Side-chain swaps in an antibody against a Rap1a immunity protein

The target was a Rap1a immunity protein domain-containing protein from Bosea sp. BK604, and the sequence used may represent just one domain of it. The binder was an antibody Fv. All structures and binding changes described here came from computational prediction, and none was measured.

Target sequence: MRRWLALAGFVAVMVTATSARAEMAAKLWLERYDAAGDGKPVYEIQIRSIENGISWVQASLKTEKTICPPGNLVLQDKQIVSILREASRRNPDIADAPLGAALFYSLRGVFPCDKR

Starting antibody: VH: EVQLQESGPSLVKPSQTLSLTCSVTGDSIELSYRSWIRKFPGNKLEYMGYISGWGKTYYHPSLKSRISITRDTSKNQHYLQLSSVTTEDTATYYCANLLNGYWGEGTLVTVSA VL: DIVLTQSPATLSVTPGDSVSLSCRASQSVEDLLHWYQQKSHESPRLLIKYATERMSGIPSRFSGSGSGTDFTLSINSVETEDFGMYFCQQSKSYPWTFGGGTKLEIK

Backbone model:
Amino acid sequence: MRRWLALAGFVAVMVTATSARAEMAAKLWLERYDAAGDGKPVYEIQIRSIENGISWVQASLKTEKTICPPGNLVLQDKQIVSILREASRRNPDIADAPLGAALFYSLRGVFPCDKR
Amino acid sequence: EVQLQESGPSLVKPSQTLSLTCSVTGDSIELSYRSWIRKFPGNKLEYMGYISGWGKTYYHPSLKSRISITRDTSKNQHYLQLSSVTTEDTATYYCANLLNGYWGEGTLVTVSA
Amino acid sequence: DIVLTQSPATLSVTPGDSVSLSCRASQSVEDLLHWYQQKSHESPRLLIKYATERMSGIPSRFSGSGSGTDFTLSINSVETEDFGMYFCQQSKSYPWTFGGGTKLEIK
């Protein structure tokens, strides 16, 4: 009986919980952000955390980094969202990409490195 | 430097399948649009479709029943197949990354008996 | 499909003249309008992206303006190397489309 209840519970959880991808596409994320009202700060924290992770990895790459912002630039949360939104508007491949990849390529587009 | 090069037959008979390869050097195809464009006699350009950096495809509605765009990321190549060709498919075919302005040199494909 | 209408179809000028080429979209494409030059037996060359952004290596005599439905490519003091075909292309809506072109030729 307990083994049958566990299997039924497992199936119900999979059916009702909807197995989500690790990241949603940038276009969908932006739509949910725009609809979030007072919930926008949750989205803003999420995208700032992704930007922080990207920035630390880029700093570790030294001459192999591909994102080169001005030295002391600190982006505000809404600026990060604006960068993602504008890149997604201009490039449908970015709009369709998972959020982390979309933000990476959005930042690379705005802050390209010198080709020296 | 980024270079794109089309390769494939220059002459194809009606009803056959046109197959072209785009070889890309100096850039990865893994996160960018890779497009096929053709130029008809008379300077008319037609966007045929793309394969995205994530493998998603888009095809021009007039071609959708007979076009396929694929890629092989291990070879850094993408491919065009156009089936059931007619003489109206005679054109210069280009592969491109339109958003960055990189174009291949183009290859003239003539469809005739 | 978004139709791009280029005018004039042919523009005959003397080197040193300044010219404007027009591209009109059948509906708004925002700033997602791009300008190409194509000379005989060459691949198209991207001059201006996003209506106004001149590509690296393109001479400053080329400039783009406009948004929405009306766009202009301007060439200040045309040089002999500038003669050829000019196309606009939109990336707002699939299928992406090209204009019919403007031929810039020597008078």

The site was mostly helical, comprising Glu86, Arg89, Arg90, Pro92, Asp93, Asp96, Ala101, Tyr105 and Arg108, with Asn91, Ala97 and Pro98 in loops. Target residues carry no prefix, while antibody residues are marked H: for heavy or L: for light and numbered sequentially along each chain. Each mutant was made from, and compared with, the best design so far, called the parent.

In the presence of H:S52K/L:D31Y/L:E53N, predicted binding appeared greatly diminished. In the parent, L:Asp31 of CDR-L1 formed salt bridges with Arg89 and Arg90, despite lying near the like-charged Glu86. L:Glu53 of CDR-L2 also paired with Arg90, while H:Ser52 of CDR-H2 only grazed Asp93. The mutant could not be placed reliably on the target. Removing acids that faced arginines was a plausible cause, although the swaps could not be judged separately.

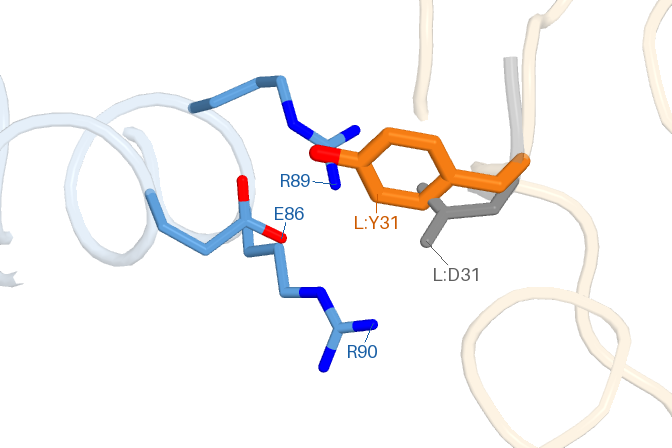
L:D31Y near Glu86, Arg89 and Arg90, with the mutant laid onto the parent's pose, the old side chain gray, the new one orange and target residues blue. The close-ups each come from a single predicted structure, whose polar contacts are dashed; a bond that most other predictions lack is treated as absent in the text.

Swapping in H:W54R/H:K56Y/L:W96V left the antibody a weaker predicted binder. H:Trp54 of CDR-H2 had rested against Ala97, Pro98 and Ala101, H:Lys56 had formed a salt bridge with Asp96, and L:Trp96 of CDR-L3 had covered Pro92. No dependable pose emerged. Broad aromatic rings suit alanine and proline surfaces, so lost nonpolar packing may have contributed, as may the lost charge pair.

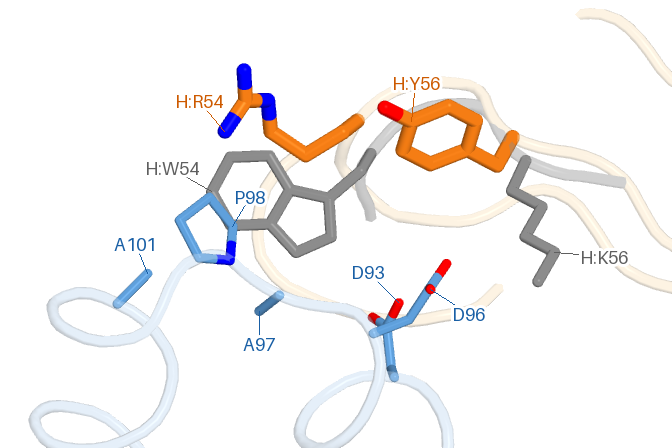
H:W54R and H:K56Y, laid onto the parent's pose, with Asp93, Asp96, Ala97, Pro98 and Ala101.

With L:E30D, computed affinity roughly matched the parent's. L:Glu30 of CDR-L1 had formed a salt bridge with Arg89, which aspartate, one methylene shorter, scarcely reached. That particular bridge therefore seemed dispensable, at least with a negative charge still nearby. The swap was not kept.

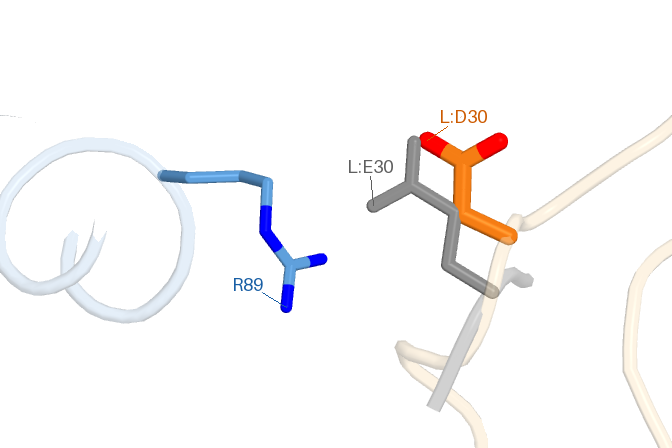
L:E30D beside Arg89.

For L:W96Y, the predicted call was no real difference. Tryptophan had packed on Pro92, whereas the smaller tyrosine only brushed Asn91, Pro92 and Asp93. Elsewhere, H:Trp54 gained packing on Tyr105, which may have offset the looser fit. The parent stayed unchanged.

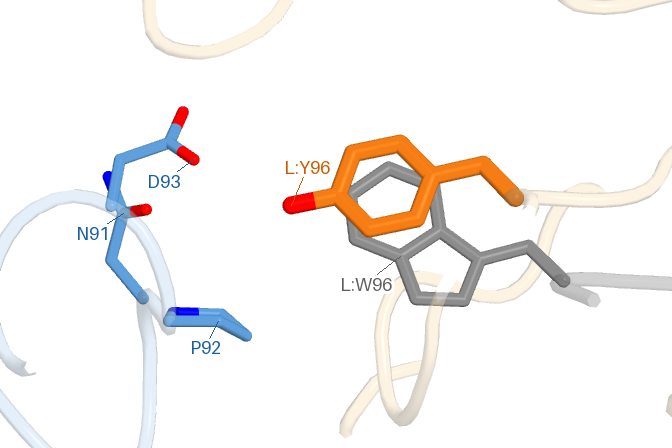
L:W96Y with Asn91, Pro92 and Asp93.

The L:D31W mutant was modelled as a far worse binder than the parent. It gave up the aspartate that paired with Arg89 and Arg90, and yielded no trustworthy pose. This time the swap stood alone, suggesting that the attraction to the arginines outweighed any repulsion from Glu86, or that a bulky ring could not fit there.

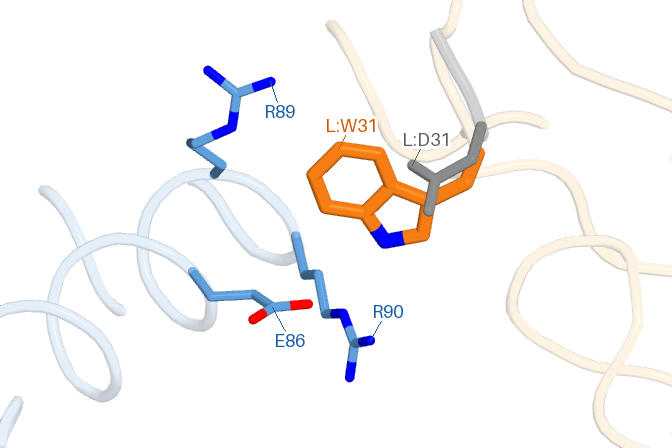
L:D31W with Glu86, Arg89 and Arg90.

The H:G53S mutant was expected to bind more tightly than the parent. H:Gly53 of CDR-H2 could hydrogen-bond to Asp93 only through its backbone. Serine kept that bond, added another through its hydroxyl and packed against the same residue. The pose shifted, bringing H:Tyr50 onto Pro92 and letting H:Trp54 pack on Asp93 and hydrogen-bond to its backbone. A small donor suits a carboxylate, though the improved seating of its neighbors may have mattered too. This mutant became the parent.

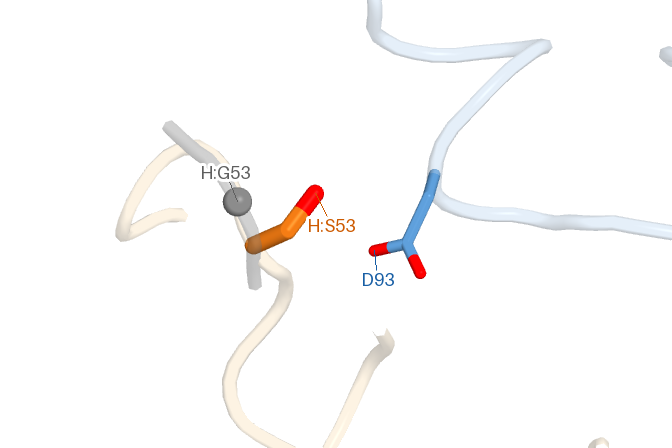
H:G53S beside Asp93.

With H:S52T/L:D31G/L:L32F present, predicted binding fell sharply. H:Ser52 had made only glancing contact with Asp93 and Asp96, but L:Asp31 had paired with Arg89 and Arg90, and L:Leu32 had packed against both. The mutant's position on the target was left unresolved. Glycine removed the charge at L:31 without adding bulk, which fitted a need for the acid, although the accompanying swaps could also have been responsible.

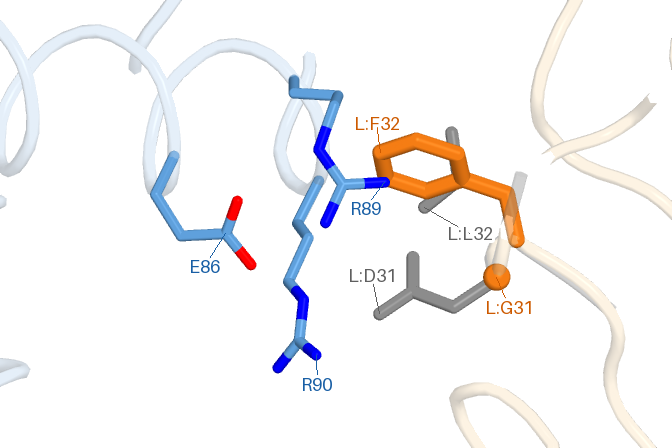
L:L32F and L:D31G, laid onto the parent's pose, with Glu86, Arg89 and Arg90.

Swapping in L:E30I weakened predicted binding. The salt bridge to Arg89 gave way to a faint contact. H:Tyr33 also lost a backbone hydrogen bond to Asp93, and H:Tyr50 left Pro92. In exchange, H:Glu30 paired with Arg108 and H:Leu31 packed on Asp93 and Ile94. Since aspartate at L:30 had been tolerated without the bridge, the negative charge may have mattered more than the exact pairing.

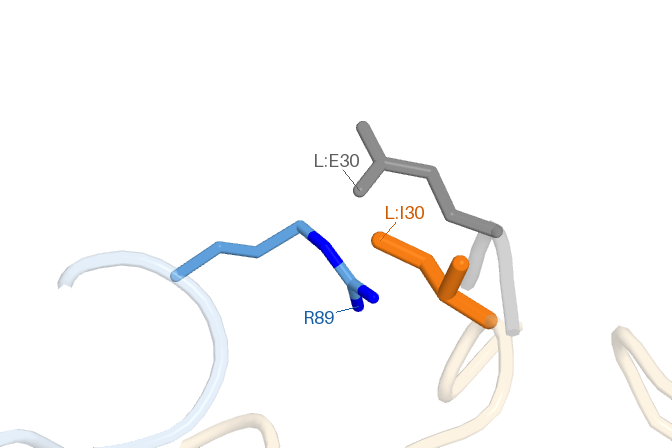
L:E30I beside Arg89.

For H:Y50P/H:S53K/L:L32T, computed affinity decreased relative to the parent. Proline at H:50 lost the packing on Pro92, and threonine at L:32 merely skimmed Arg89 where leucine had lain against Arg89 and Arg90. Lysine at H:53 might have seemed a natural partner for Asp93, yet it lost serine's contacts there and only grazed Tyr105. The pose moved, and H:Trp54 lost its hold on Asp93. With so much altered, no single swap could be blamed.

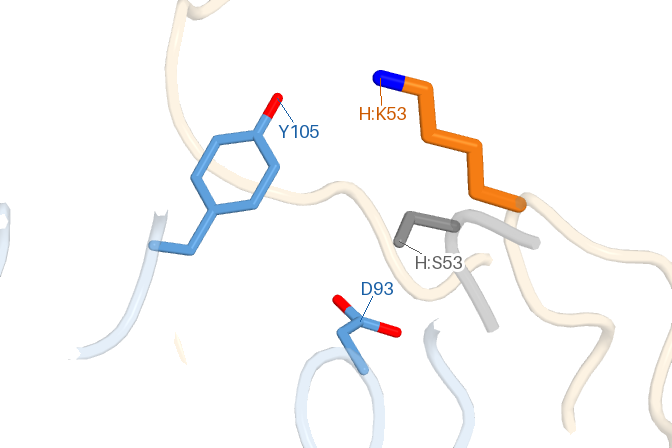
H:S53K with Asp93 and Tyr105.

The predicted call on H:S53E was about even. Glutamate kept the backbone hydrogen bond to Asp93 but replaced the hydroxyl's bond with a nearby like charge. The H:Tyr33 backbone bond to Asp93 disappeared, as did the packing of H:Tyr50 on Pro92 and L:Leu32 on Arg89. Meanwhile, H:Ile29 gained packing and a backbone hydrogen bond with Arg108, and H:Leu31 reached Ile94. These gains may have compensated, so serine's hydroxyl was evidently not the only workable arrangement. Serine was retained.

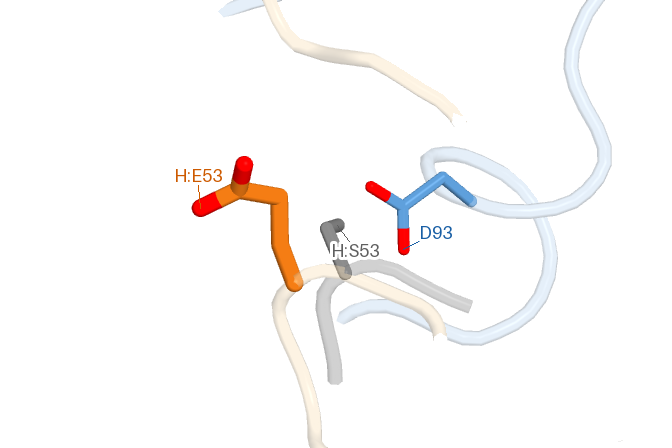
H:S53E beside Asp93.

Against this target, H:W54L was a worse predicted binder than the parent. Tryptophan had spanned Asp93, Ala97, Pro98 and Ala101 while hydrogen-bonding to the Asp93 backbone. Leucine packed only on Pro98, and H:Lys56 lost its packing on Asp96. Hydrophobicity alone seemed insufficient, since leucine has neither the breadth of an indole ring nor its NH donor.

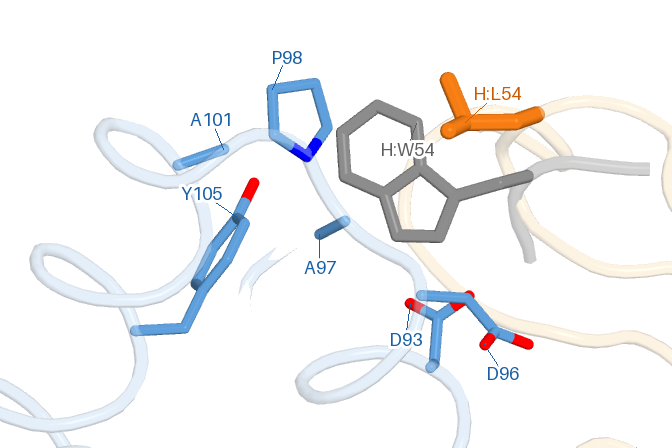
H:W54L with Asp93, Asp96, Ala97, Pro98, Ala101 and Tyr105.

The L:L32E mutant was expected to bind far less tightly than the parent. Leucine had packed against Arg89 and Arg90, and with glutamate no reliable pose was found. An extra acid near arginines can look attractive, but arginine also has a nonpolar stem. This position probably needed to cover those stems, and a charge there may have been costly to bury beside L:Glu30 and L:Asp31.

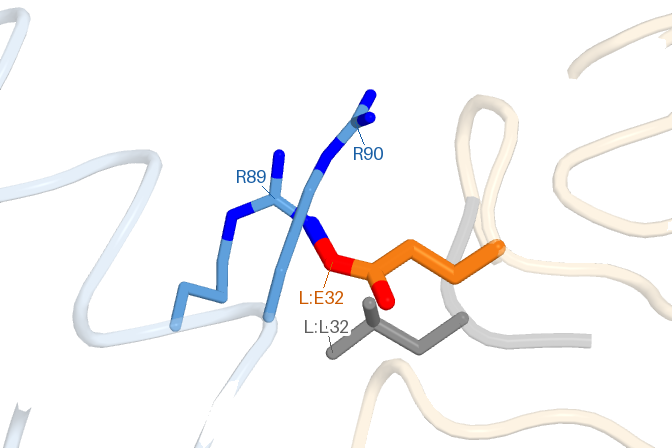
L:L32E with Arg89 and Arg90.

In the presence of H:I29S/H:S32N/L:K92H, predicted binding appeared enhanced. Neither H:29 in CDR-H1 nor L:92 in CDR-L3 made steady target contact before or after, and H:32 continued only to brush Asp93. The differences lay elsewhere: H:Glu30 formed a salt bridge with Arg108, and H:Leu31 and H:Trp54 packed on Tyr105, while H:Tyr50 left Pro92 and H:Leu99 left Asn91. The swaps may have acted indirectly on loop shape, but their own contacts did not explain the gain, and none could be credited alone. All three were carried into the new parent.

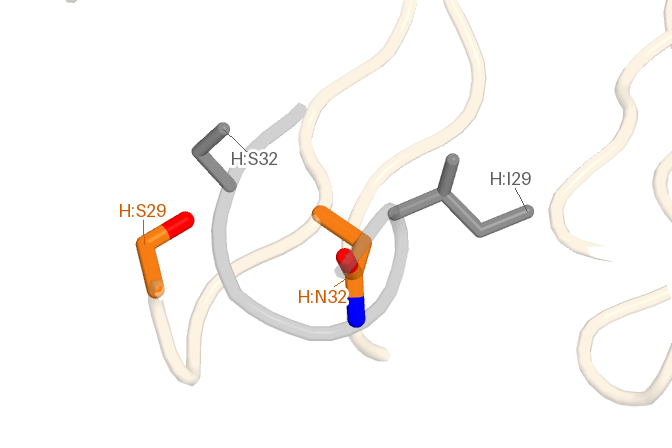
H:S32N and H:I29S, with the old binder laid onto the new pose and no target residue close enough to be drawn.

Swapping in H:S53F made the antibody a weaker predicted binder. Phenylalanine preserved the backbone hydrogen bond to Asp93 but had no hydroxyl to offer it. H:Trp54 lost Tyr105 and H:Leu99 of CDR-H3 lost Pro92, although H:Leu31 gained packing on Asp93 and Ile94. Because glutamate had been tolerated without that hydroxyl, the rigid ring's disturbance of nearby packing was probably part of the cost.

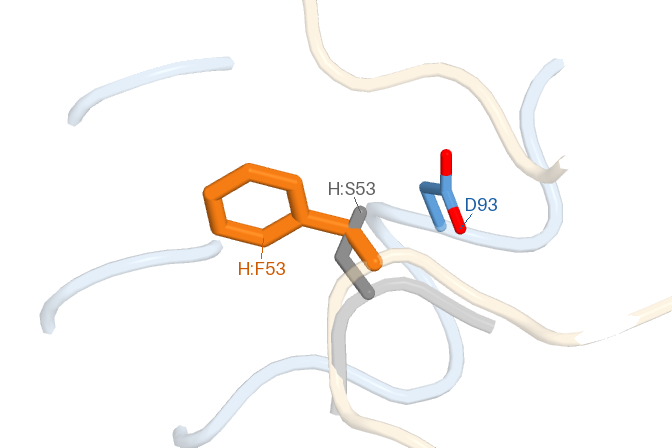
H:S53F beside Asp93.

With H:W54K, computed affinity dropped far below the parent's. Tryptophan by now lay across Asp96, Ala97, Pro98, Ala101 and Tyr105, still hydrogen-bonded to the Asp93 backbone. Lysine made only slight contact with Pro98 and paired with neither aspartate. The H:Glu30 bridge to Arg108, the H:Leu31 packing on Tyr105 and the H:Ser53 backbone bond to Asp93 also vanished, while H:Asn32 gained packing on Asp93. The indole thus appeared to anchor the surrounding heavy-chain contacts.

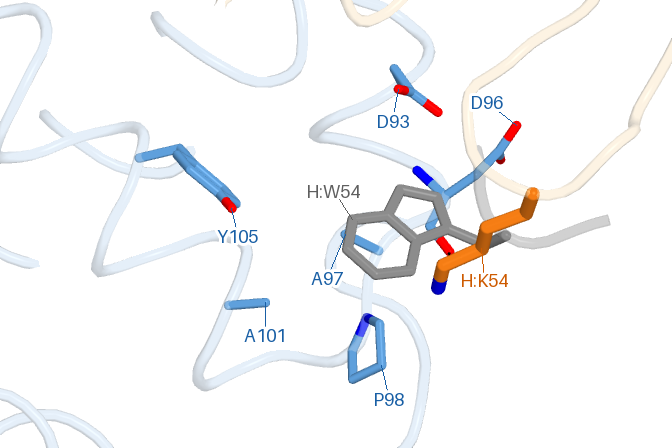
H:W54K with Asp93, Asp96, Ala97, Pro98, Ala101 and Tyr105.

For H:L31Y/H:Y33L/L:Y50L, the predicted call was worse. In CDR-H1, tyrosine at H:31 still packed on Tyr105, and leucine at H:33 still packed on Pro92 and Asp93. In CDR-L2, leucine at L:50 stayed against Arg90 but lacked tyrosine's hydrogen bond to its backbone. H:Ser52 gained packing on Asp96. The missing hydrogen bond was the most visible loss, though it was never tested in isolation.

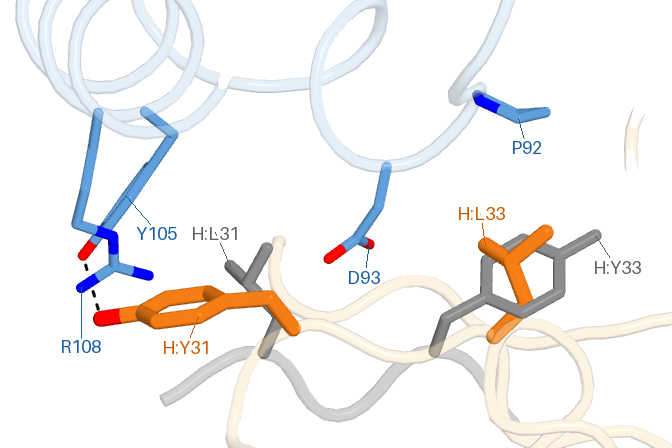
H:Y33L and H:L31Y with Pro92, Asp93, Tyr105 and Arg108.

The best design overall carried H:I29S/H:S32N/H:G53S/L:K92H. It was predicted to bind far better than the starting antibody, with moderate confidence in its modelled interface.

Final antibody: VH: EVQLQESGPSLVKPSQTLSLTCSVTGDSSELNYRSWIRKFPGNKLEYMGYISSWGKTYYHPSLKSRISITRDTSKNQHYLQLSSVTTEDTATYYCANLLNGYWGEGTLVTVSA VL: DIVLTQSPATLSVTPGDSVSLSCRASQSVEDLLHWYQQKSHESPRLLIKYATERMSGIPSRFSGSGSGTDFTLSINSVETEDFGMYFCQQSHSYPWTFGGGTKLEIK

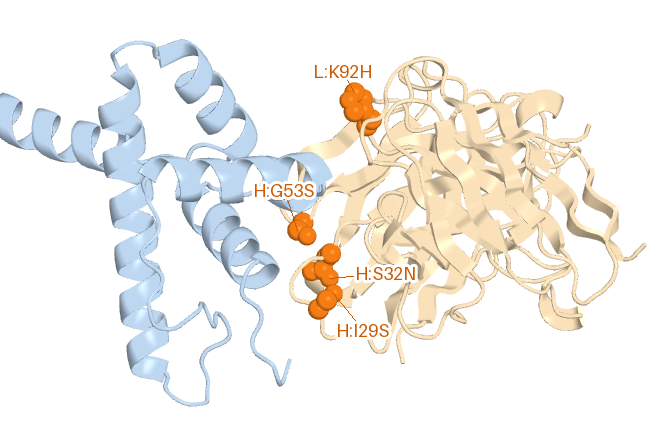
The whole final complex, with the target pale blue, the binder pale orange and the side chains that differ from the start as orange spheres.

Around Arg89 and Arg90, the predictions favored acids combined with close packing: aspartate at L:31, glutamate or aspartate at L:30, and nonpolar leucine at L:32. L:Glu53 and L:Tyr50 completed the contacts with Arg90, but were changed only alongside other swaps, so their individual worth remained uncertain.

On the heavy-chain side, the predictions favored tryptophan at H:54, spread from Asp96 to Tyr105 and hydrogen-bonded to the Asp93 backbone. Serine at H:53 suited Asp93, with glutamate about equal. Pro92 was covered by H:Tyr33, H:Leu99 and L:Trp96, the last of which could be tyrosine. H:Tyr50 and H:Lys56 met Asp96, while H:Glu30 and H:Leu31 reached Tyr105. H:Glu30 also paired with Arg108, though that bridge alone did not guarantee a gain.

The predictions argued against replacing L:Asp31, putting isoleucine at L:30 or an acid at L:32, placing phenylalanine at H:53, and trading H:Trp54 for an aliphatic or basic side chain. An opposite charge nearby was not reason enough to give up a side chain that already packed well.